# Side-chain replacements in an antibody against a Clostridium DUF4280 protein

The starting design is an antibody Fv that sits mainly on the loops of its target, a DUF4280 domain-containing protein from Clostridium. All structures and binding changes here are computational predictions, not observations.

Target: MGVEYIVRGAVMCCSCGSCPSNIKIPISHGSYVDNVPILNKTDNTTANISTFGICILTEKPCVVSPGQWTDVQEDKLISGNPALTTNSIMFTNCGGIIRFITSGQ

Starting design: VH: QVQLQQSGPELVKPGVSVKISCKASGYDLSTYTIYWVKQRPGQGLEWIGWIFPFDGRTKYNEKFKGKATLTADTSSSTASMQLSSLTSEDSAVYFCARDHDNSMDYWGQGTSVTVSS VL: DIVLTQSPASLAVSLGQRATISCRASESLYYYGTDYLNWYQQKPGQPPKLLIYRASNLESGIPARFSGSGSRTDFTLTINPVEADDVATYYCQQQVGLPVTFGSGTKLEIK

Here is the predicted structure of the unmutated complex.
């Protein structure tokens, strides 16, 4: 798979989680691929990222503490902020690494 | 279309080991934790342990440490459990199940293990 | 270990009536806004089948006559109306902590 922009519903996996999760964007930034909203670097809150099942380290249900997106597309701005791509990752404040499995496209 | 297909029944003598396989299809095995569960006749369900096939991490119920060994081979989409030093108390049906969102949403059909002298 | 106590152990219900199955936990199953209690149906010779997850959410493909309620330590599975296909053993299960534990089961029969 080549590098693609991330849209609503892209599948994520967390290194500390036991199952994947879909990225959410309740309110679009106003940019779309095939009528599906594009995500950007600011989409780094619990409104965007929920749970990955059981946390392998704590052995309790996963409660994500999101960090910041890295490896974003710096030369493509969505509402003034870099777009997320299939190469983008996040180190969570709990020590997990979130990666995209699909772009949502 | 998610399916977990387990290996067939085992009739074995005490003291040997057996390996039960659980082949996943319809999804990527590497991204979901596999739970293993024991059910003896007339008794309830007992959690053995889980394995996260992405990196092979495991967690065991203390009752089964030293008895069960969980492995996964993502290239063949197969999770496996080895039971060692079998006794009559190990005679049971063993299930693999996929963890999804903190519930076991798909189960294998079960593998009967019978330990006879 | 979290002990799940189901009641009754067996239950006979007429077709078309309501069945109510109780599950009580020795510790709260509540964690960050969610109760981690699941319900399964198991028919003889078959694996368990997920009915309800996280106390009250109906699994895809399960008839709406199945419902779950309760929180913390007291949970209920309701089947209304009961149909012949519902003859099975029902288990509650917690996934809030390790070891994962199951209730002892409730056998439902049609009278």

Numbering runs sequentially along each chain, and antibody residues are marked heavy or light.

In CDR-H2, heavy W50 rests on target I56, heavy R57 hydrogen-bonds to the backbone of target S15, and heavy K59 forms a salt bridge with target E59. Heavy T33 meets target S18, and heavy N102 meets target G53. Light Y31, Y32, Y36, V96 and L98 gather along the target stretch from E59 to V63.

Each step modifies the parent, the best design so far, and only improvements are carried forward.

## Step 1: Heavy T33K and heavy N102Y

With heavy T33K and N102Y, is the antibody predicted to become less sticky? Yes, far less.

Heavy T33 in CDR-H1 lies against target S18, and heavy N102 in CDR-H3 against target G53. The variant cannot be placed reliably. Larger side chains may crowd these spots, though either replacement could be responsible.

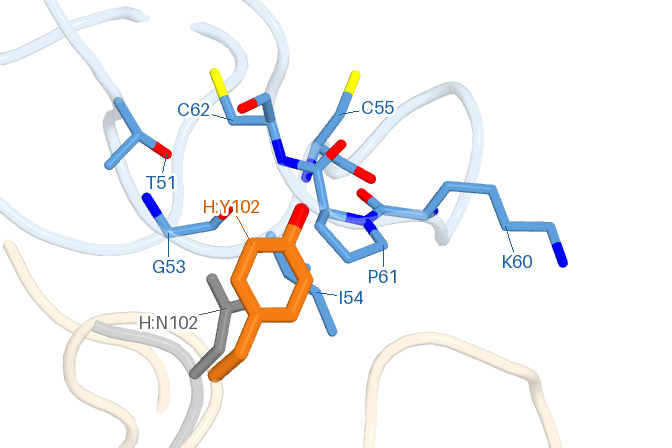
Heavy N102Y is overlaid on the parent's pose near target T51, G53 and I54, with the old side chain gray, the new one orange and target residues blue. Here and below, any dashes link polar atoms that lie close in one sampled model; the text goes by what most predictions agree on, which may be fewer bonds.

## Step 2: Light Y32T and light L98I

Is the variant with light Y32T and L98I a stronger predicted binder than the parent? No, about equivalent.

In CDR-L1, threonine keeps tyrosine's contact with target V63. In CDR-L3, isoleucine keeps leucine's contact with target E59 and adds target I54, without net benefit.

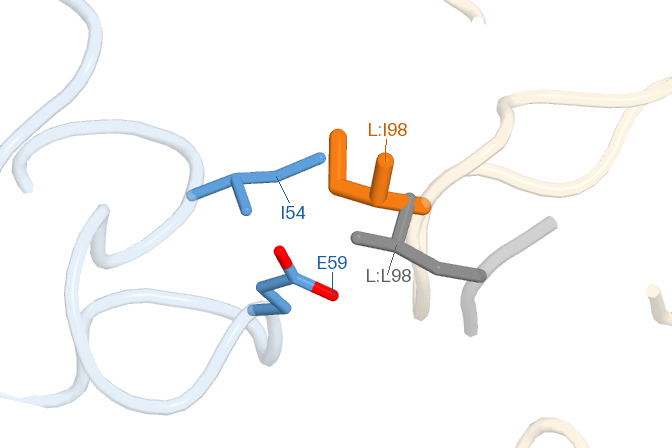
Light L98I is shown beside target I54 and E59.

## Step 3: Heavy T33R and light Y36F

Would heavy T33R with light Y36F be a setback? Yes, predicted binding worsens sharply.

The parent's contacts here are with target S18 and P61, respectively, and the variant has no dependable placement. A long, charged side chain at heavy 33 is again suspect, but the missing hydroxyl of light Y36 may also matter.

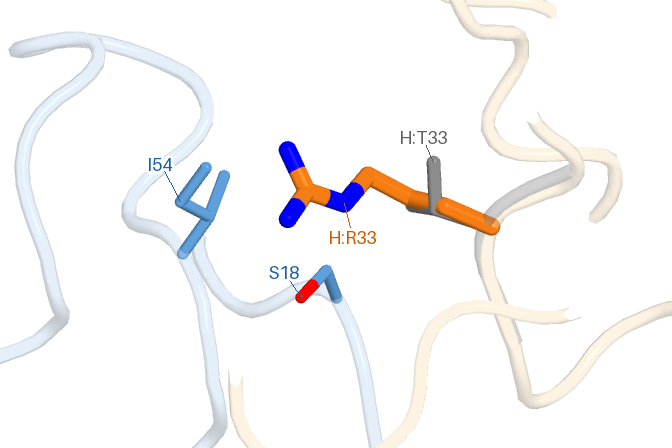
Heavy T33R is overlaid on the parent's pose near target S18 and I54.

## Step 4: Light L98E

Where does light L98E land relative to the parent? Above it in predicted binding, so it is carried forward.

Glutamate retains leucine's contact with target E59, reaches target I54 and forms a backbone-to-backbone hydrogen bond with target E59. A better-seated loop may explain the gain. However, that bond needs no particular side chain, and two negative charges now lie close together, so the contacts leave glutamate's advantage unclear.

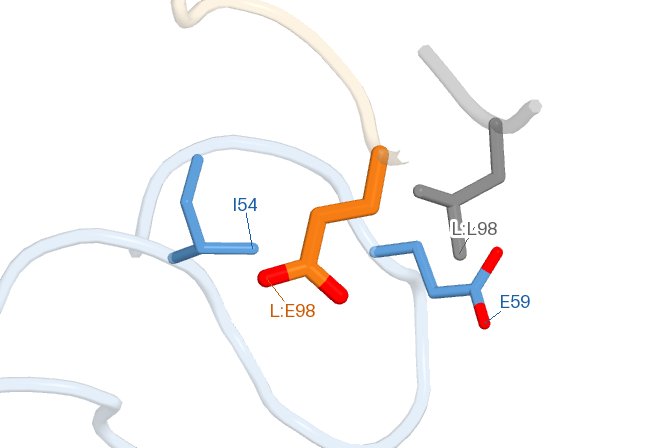
Light L98E is shown beside target I54 and E59.

## Step 5: Light Y32D and light E98L

What's the predicted binding verdict on light Y32D with E98L? Indifferent: no real change, so the parent keeps light E98.

Aspartate loses tyrosine's contact with target V63, while light E27 gains a salt bridge to target K60. The restored leucine keeps both the target I54 contact and the backbone bond, so neither requires glutamate. Gains and losses may cancel.

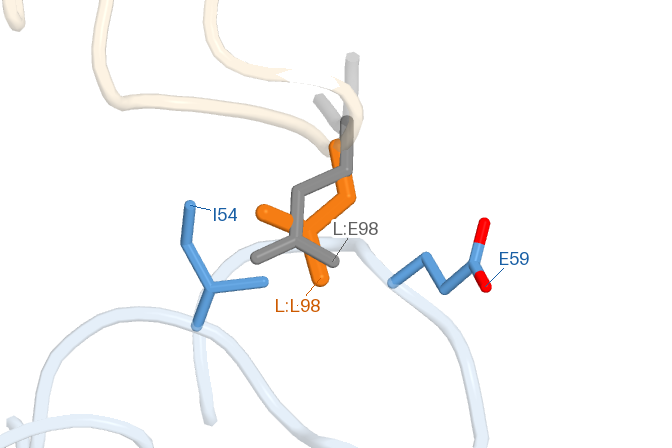
Light E98L is shown beside target I54 and E59.

## Step 6: Heavy R57Y

Does heavy R57Y weaken predicted binding? Yes, greatly.

In the parent, arginine hydrogen-bonds to the backbone of target C14, S15 and G17. With tyrosine, no convincing complex emerges. A rigid ring bearing a hydroxyl probably cannot replace arginine's flexible reach and spread of hydrogen-bond donors.

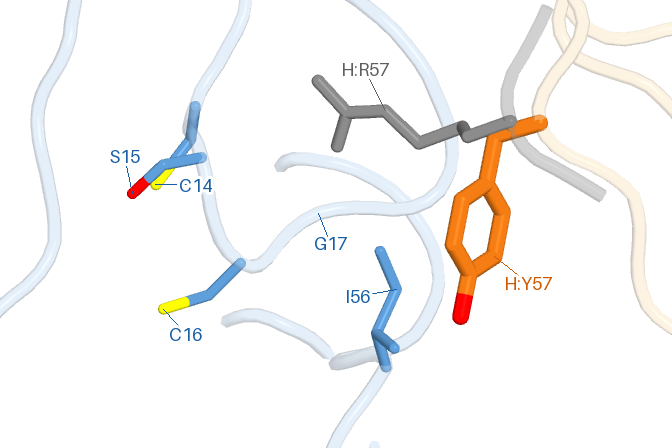
Heavy R57Y is shown near target C14, S15, G17 and I56.

## Step 7: Heavy R57G and light Y32P

With heavy R57G and light Y32P, is the antibody expected to lose its grip? Yes, it is modelled as far less sticky.

Glycine removes the side chain that bonds to the target backbone, and proline replaces the ring against target V63. The variant's position is uncertain. Losing arginine plausibly suffices, although proline might also distort CDR-L1.

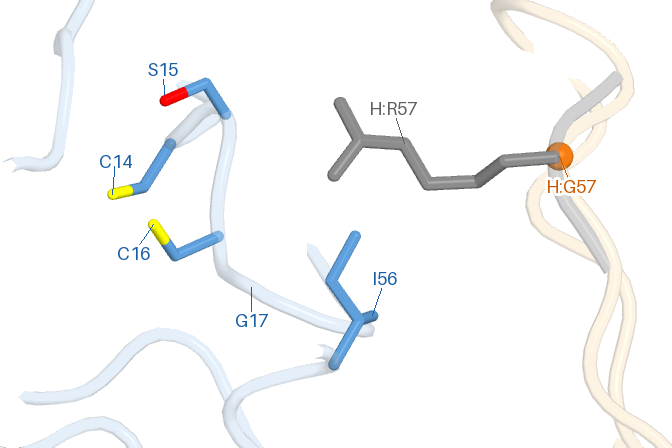
Heavy R57G is shown near target C14, S15, G17 and I56.

## Step 8: Light Y32G

Is the light Y32G variant a stronger predicted binder than the parent? No, roughly equivalent.

Contact with target V63 nearly vanishes, while heavy N102 gains hydrogen bonds to target T51 and the backbone of target G53. The ring seems dispensable, perhaps helped by this compensation.

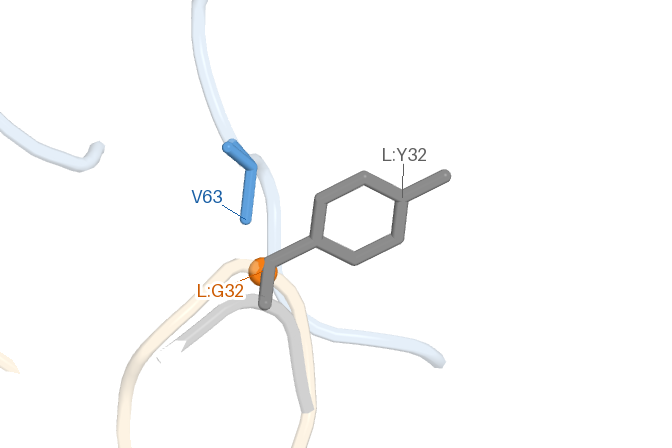
Light Y32G is shown beside target V63.

## Step 9: Light Y31I

Where does light Y31I land relative to the parent? Below it in predicted binding.

This CDR-L1 tyrosine spans target K60, P61 and V63, whereas isoleucine reaches only P61. Heavy N102 also loses target G53, and heavy T31 shifts from target V11 to I101. A broad ring probably covers this proline-centered patch better than a short, branched side chain.

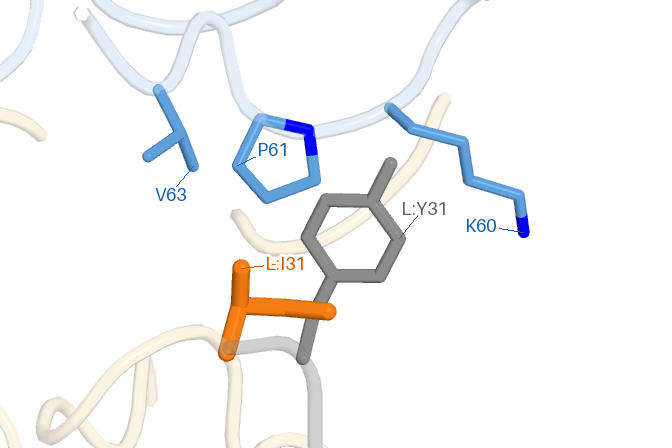
Light Y31I is shown near target K60, P61 and V63.

## Step 10: Heavy F52L and heavy R57Y

What's the verdict on heavy F52L with R57Y? Unfavorable: weaker predicted binding.

Heavy F52 in CDR-H2 nestles against target C13, P20 and I101, while heavy R57 holds the target backbone. The variant's contacts are unresolved. Since heavy R57Y is harmful alone, this result says little about leucine.

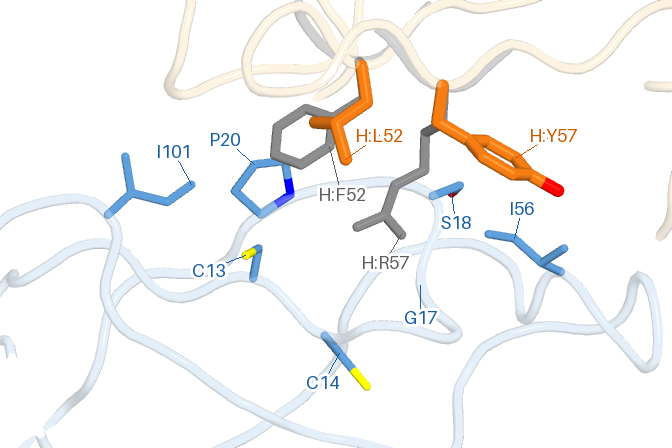
Heavy R57Y and F52L are shown near target C13, C14, G17, P20 and I101.

## Step 11: Heavy F52P and light Y31D

Does heavy F52P with light Y31D weaken modelled binding? Yes, severely.

One ring is taken from target C13, P20 and I101, another from target K60, P61 and V63, and no reliable arrangement remains. Proline may strain CDR-H2, and aspartate may be too small and polar for its patch, but their effects cannot be separated.

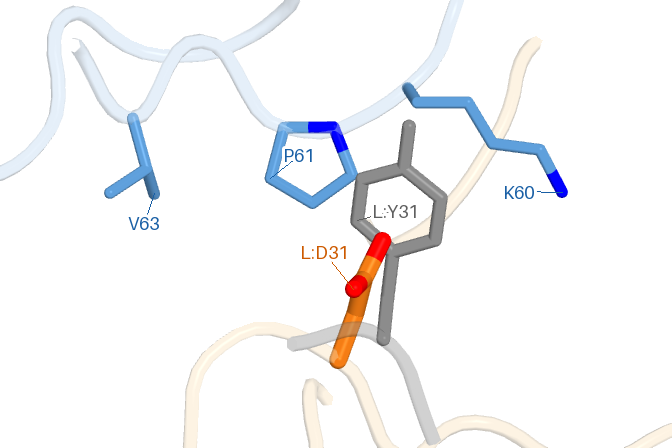
Light Y31D is shown near target K60, P61 and V63.

## Step 12: Heavy R57H

Does heavy R57H cost the antibody predicted affinity? Yes, a great deal.

The model cannot settle on a complex. Histidine can donate hydrogen bonds, but it is shorter than arginine and mostly neutral, so it probably cannot bridge the backbone of target C14, S15 and G17.

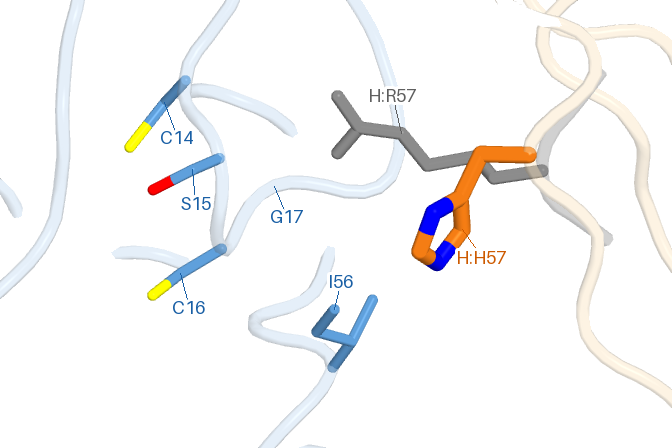
Heavy R57H is shown near target C14, S15, G17 and I56.

## Step 13: Heavy R57T and heavy D99Y

With heavy R57T and D99Y, is the antibody predicted to become less sticky? Yes, much less.

Threonine is probably too short for arginine's backbone bonds, and tyrosine adds bulk in CDR-H3 where heavy D99 grazes target C19. With no trustworthy placement, tyrosine's share of the loss is unknown.

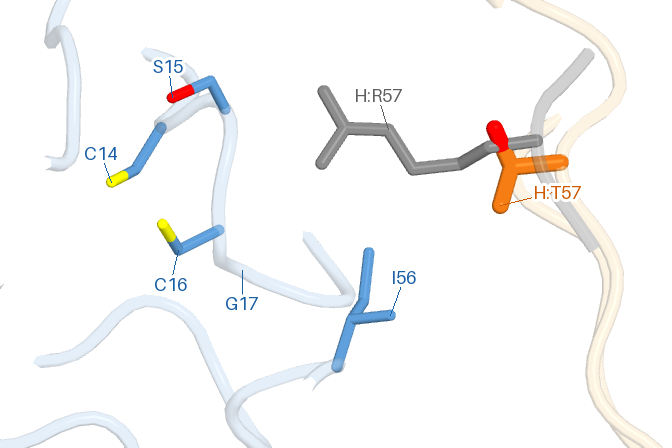
Heavy R57T is shown near target C14, S15, G17 and I56.

## Step 14: Heavy F52P and light Y36K

Is the variant with heavy F52P and light Y36K a stronger predicted binder than the parent? No, weaker.

Proline gives up target C13, P20 and I101 and only brushes target S18, while lysine preserves tyrosine's contact with target P61. Heavy N102 loses target G53. These losses may outweigh the new contact of heavy F54 with target C13 and a salt bridge from light E27 to target K60.

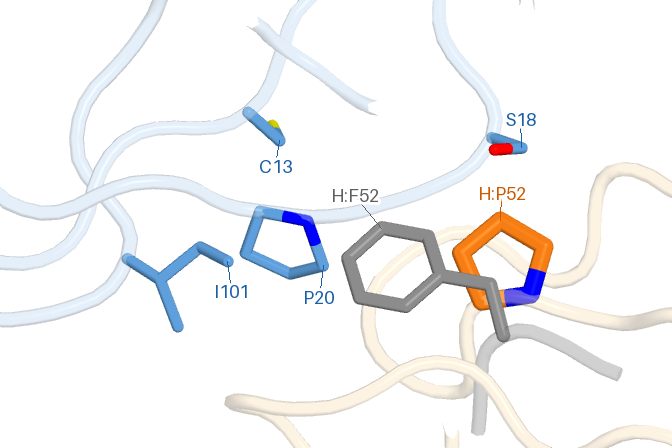
Heavy F52P is shown near target C13, S18, P20 and I101.

## Step 15: Heavy T33V and heavy N102F

Would heavy T33V with N102F be a move backward? Yes, computed binding worsens sharply.

In the parent, heavy T33 touches target C19 and hydrogen-bonds to the backbone of target S18. Valine has a similar shape but no hydroxyl, and phenylalanine adds bulk beside target G53. Either could explain why the variant lacks a clear placement.

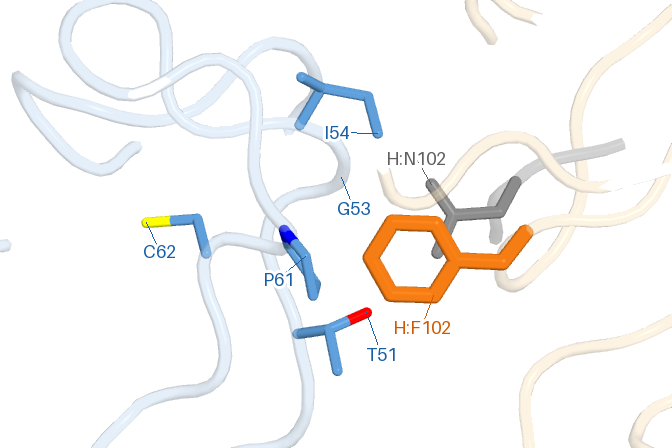
Heavy N102F is shown near target T51, G53 and I54.

## Step 16: Heavy F52L and light G97N

Where does heavy F52L with light G97N land relative to the parent? Far above it in predicted binding, and both replacements are kept.

Light G97 in CDR-L3 only skims target E59 and K60, whereas asparagine hydrogen-bonds to K60. Leucine retains target P20 but gives up target C13 and I101, and heavy R57 loses its bond to target S15. An amide suits lysine's amino group, making the new bond a plausible contributor, but neither replacement is tested alone.

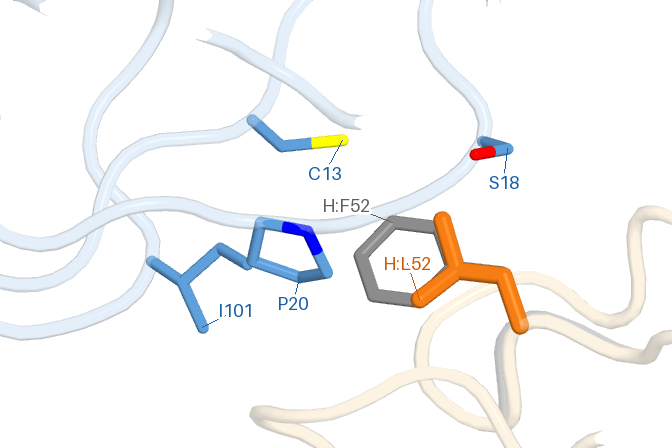
Heavy F52L is shown near target C13, S18, P20 and I101.

## Step 17: Heavy F54W and light Y31A

What's the verdict on heavy F54W with light Y31A? Very unfavorable: much weaker predicted binding.

Tryptophan enlarges the CDR-H2 ring against target I101, and alanine removes the ring over target K60, P61 and V63. No reliable complex results. Step 9 makes light Y31A a likely cause, without clearing tryptophan.

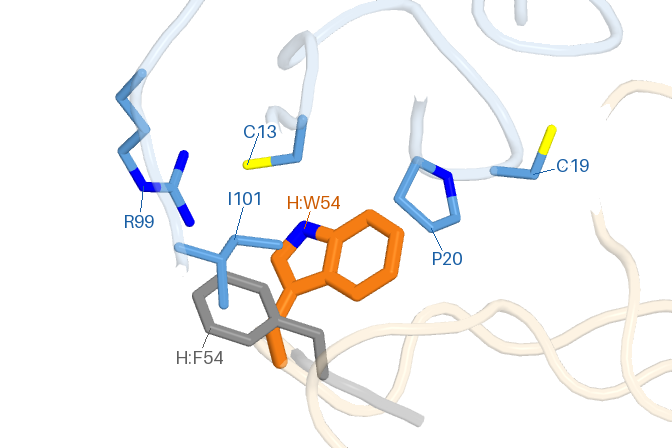
Heavy F54W is shown near target C13, P20 and I101.

## Step 18: Heavy S30I and heavy F54Y

Does heavy S30I with F54Y weaken predicted binding? No, it strengthens it, and both replacements are kept.

In CDR-H1, serine grazes target P20, while isoleucine grazes target I101 as well. Tyrosine rests on I101 just as phenylalanine does. Extra nonpolar coverage may help, but these small contact changes do not clearly explain the gain or assign credit.

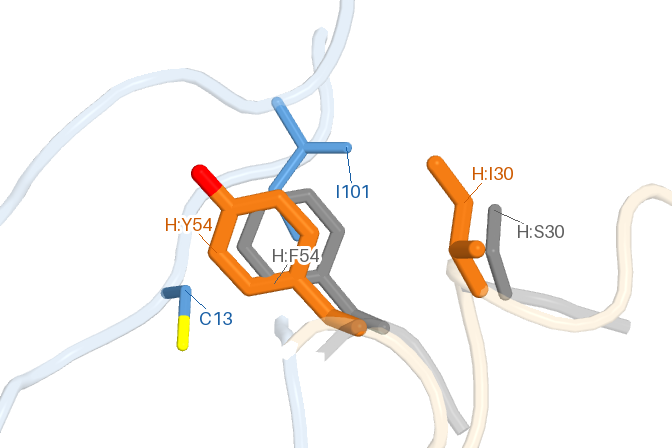
Heavy F54Y and S30I are shown near target C13 and I101.

## The resulting design and what the target favors

The best design carries heavy S30I, F52L and F54Y with light G97N and L98E. Its interface is confidently modelled, and its predicted binding is far better than the starting design's.

Final design: VH: QVQLQQSGPELVKPGVSVKISCKASGYDLITYTIYWVKQRPGQGLEWIGWILPYDGRTKYNEKFKGKATLTADTSSSTASMQLSSLTSEDSAVYFCARDHDNSMDYWGQGTSVTVSS VL: DIVLTQSPASLAVSLGQRATISCRASESLYYYGTDYLNWYQQKPGQPPKLLIYRASNLESGIPARFSGSGSRTDFTLTINPVEADDVATYYCQQQVNEPVTFGSGTKLEIK

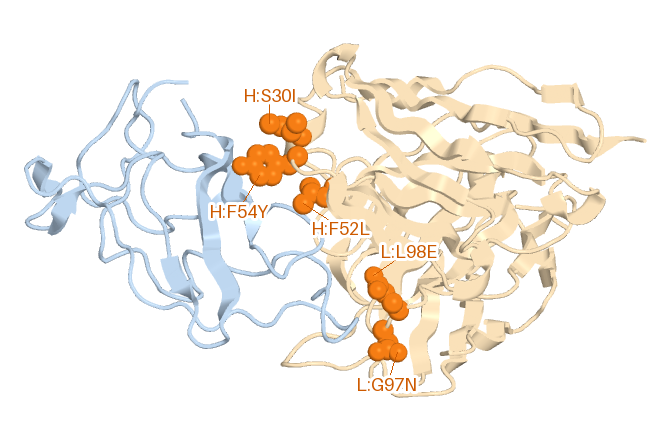
The whole final complex shows the target in pale blue, the antibody in pale orange and side chains that differ from the start as orange spheres.

The predictions most clearly favor arginine at heavy 57, bonding to the backbone of target C14 and G17, and a broad tyrosine at light 31, covering target K60, P61 and V63. Paired replacements also suggest keeping heavy 33 and 102 small and polar. Heavy W50 against target I56 and heavy K59 opposite target E59 remain in the interface, though untested.

Around this core, the predictions favor leucine at heavy 52 together with asparagine at light 97, facing target P20 and K60, and isoleucine at heavy 30 together with tyrosine at heavy 54, near target I101. Glutamate is favored at light 98, although leucine can make the same backbone bond. Light 32 tolerates smaller residues.

They argue against replacing heavy R57, shrinking light Y31, putting proline at heavy 52, or adding bulk at heavy 33 and 102.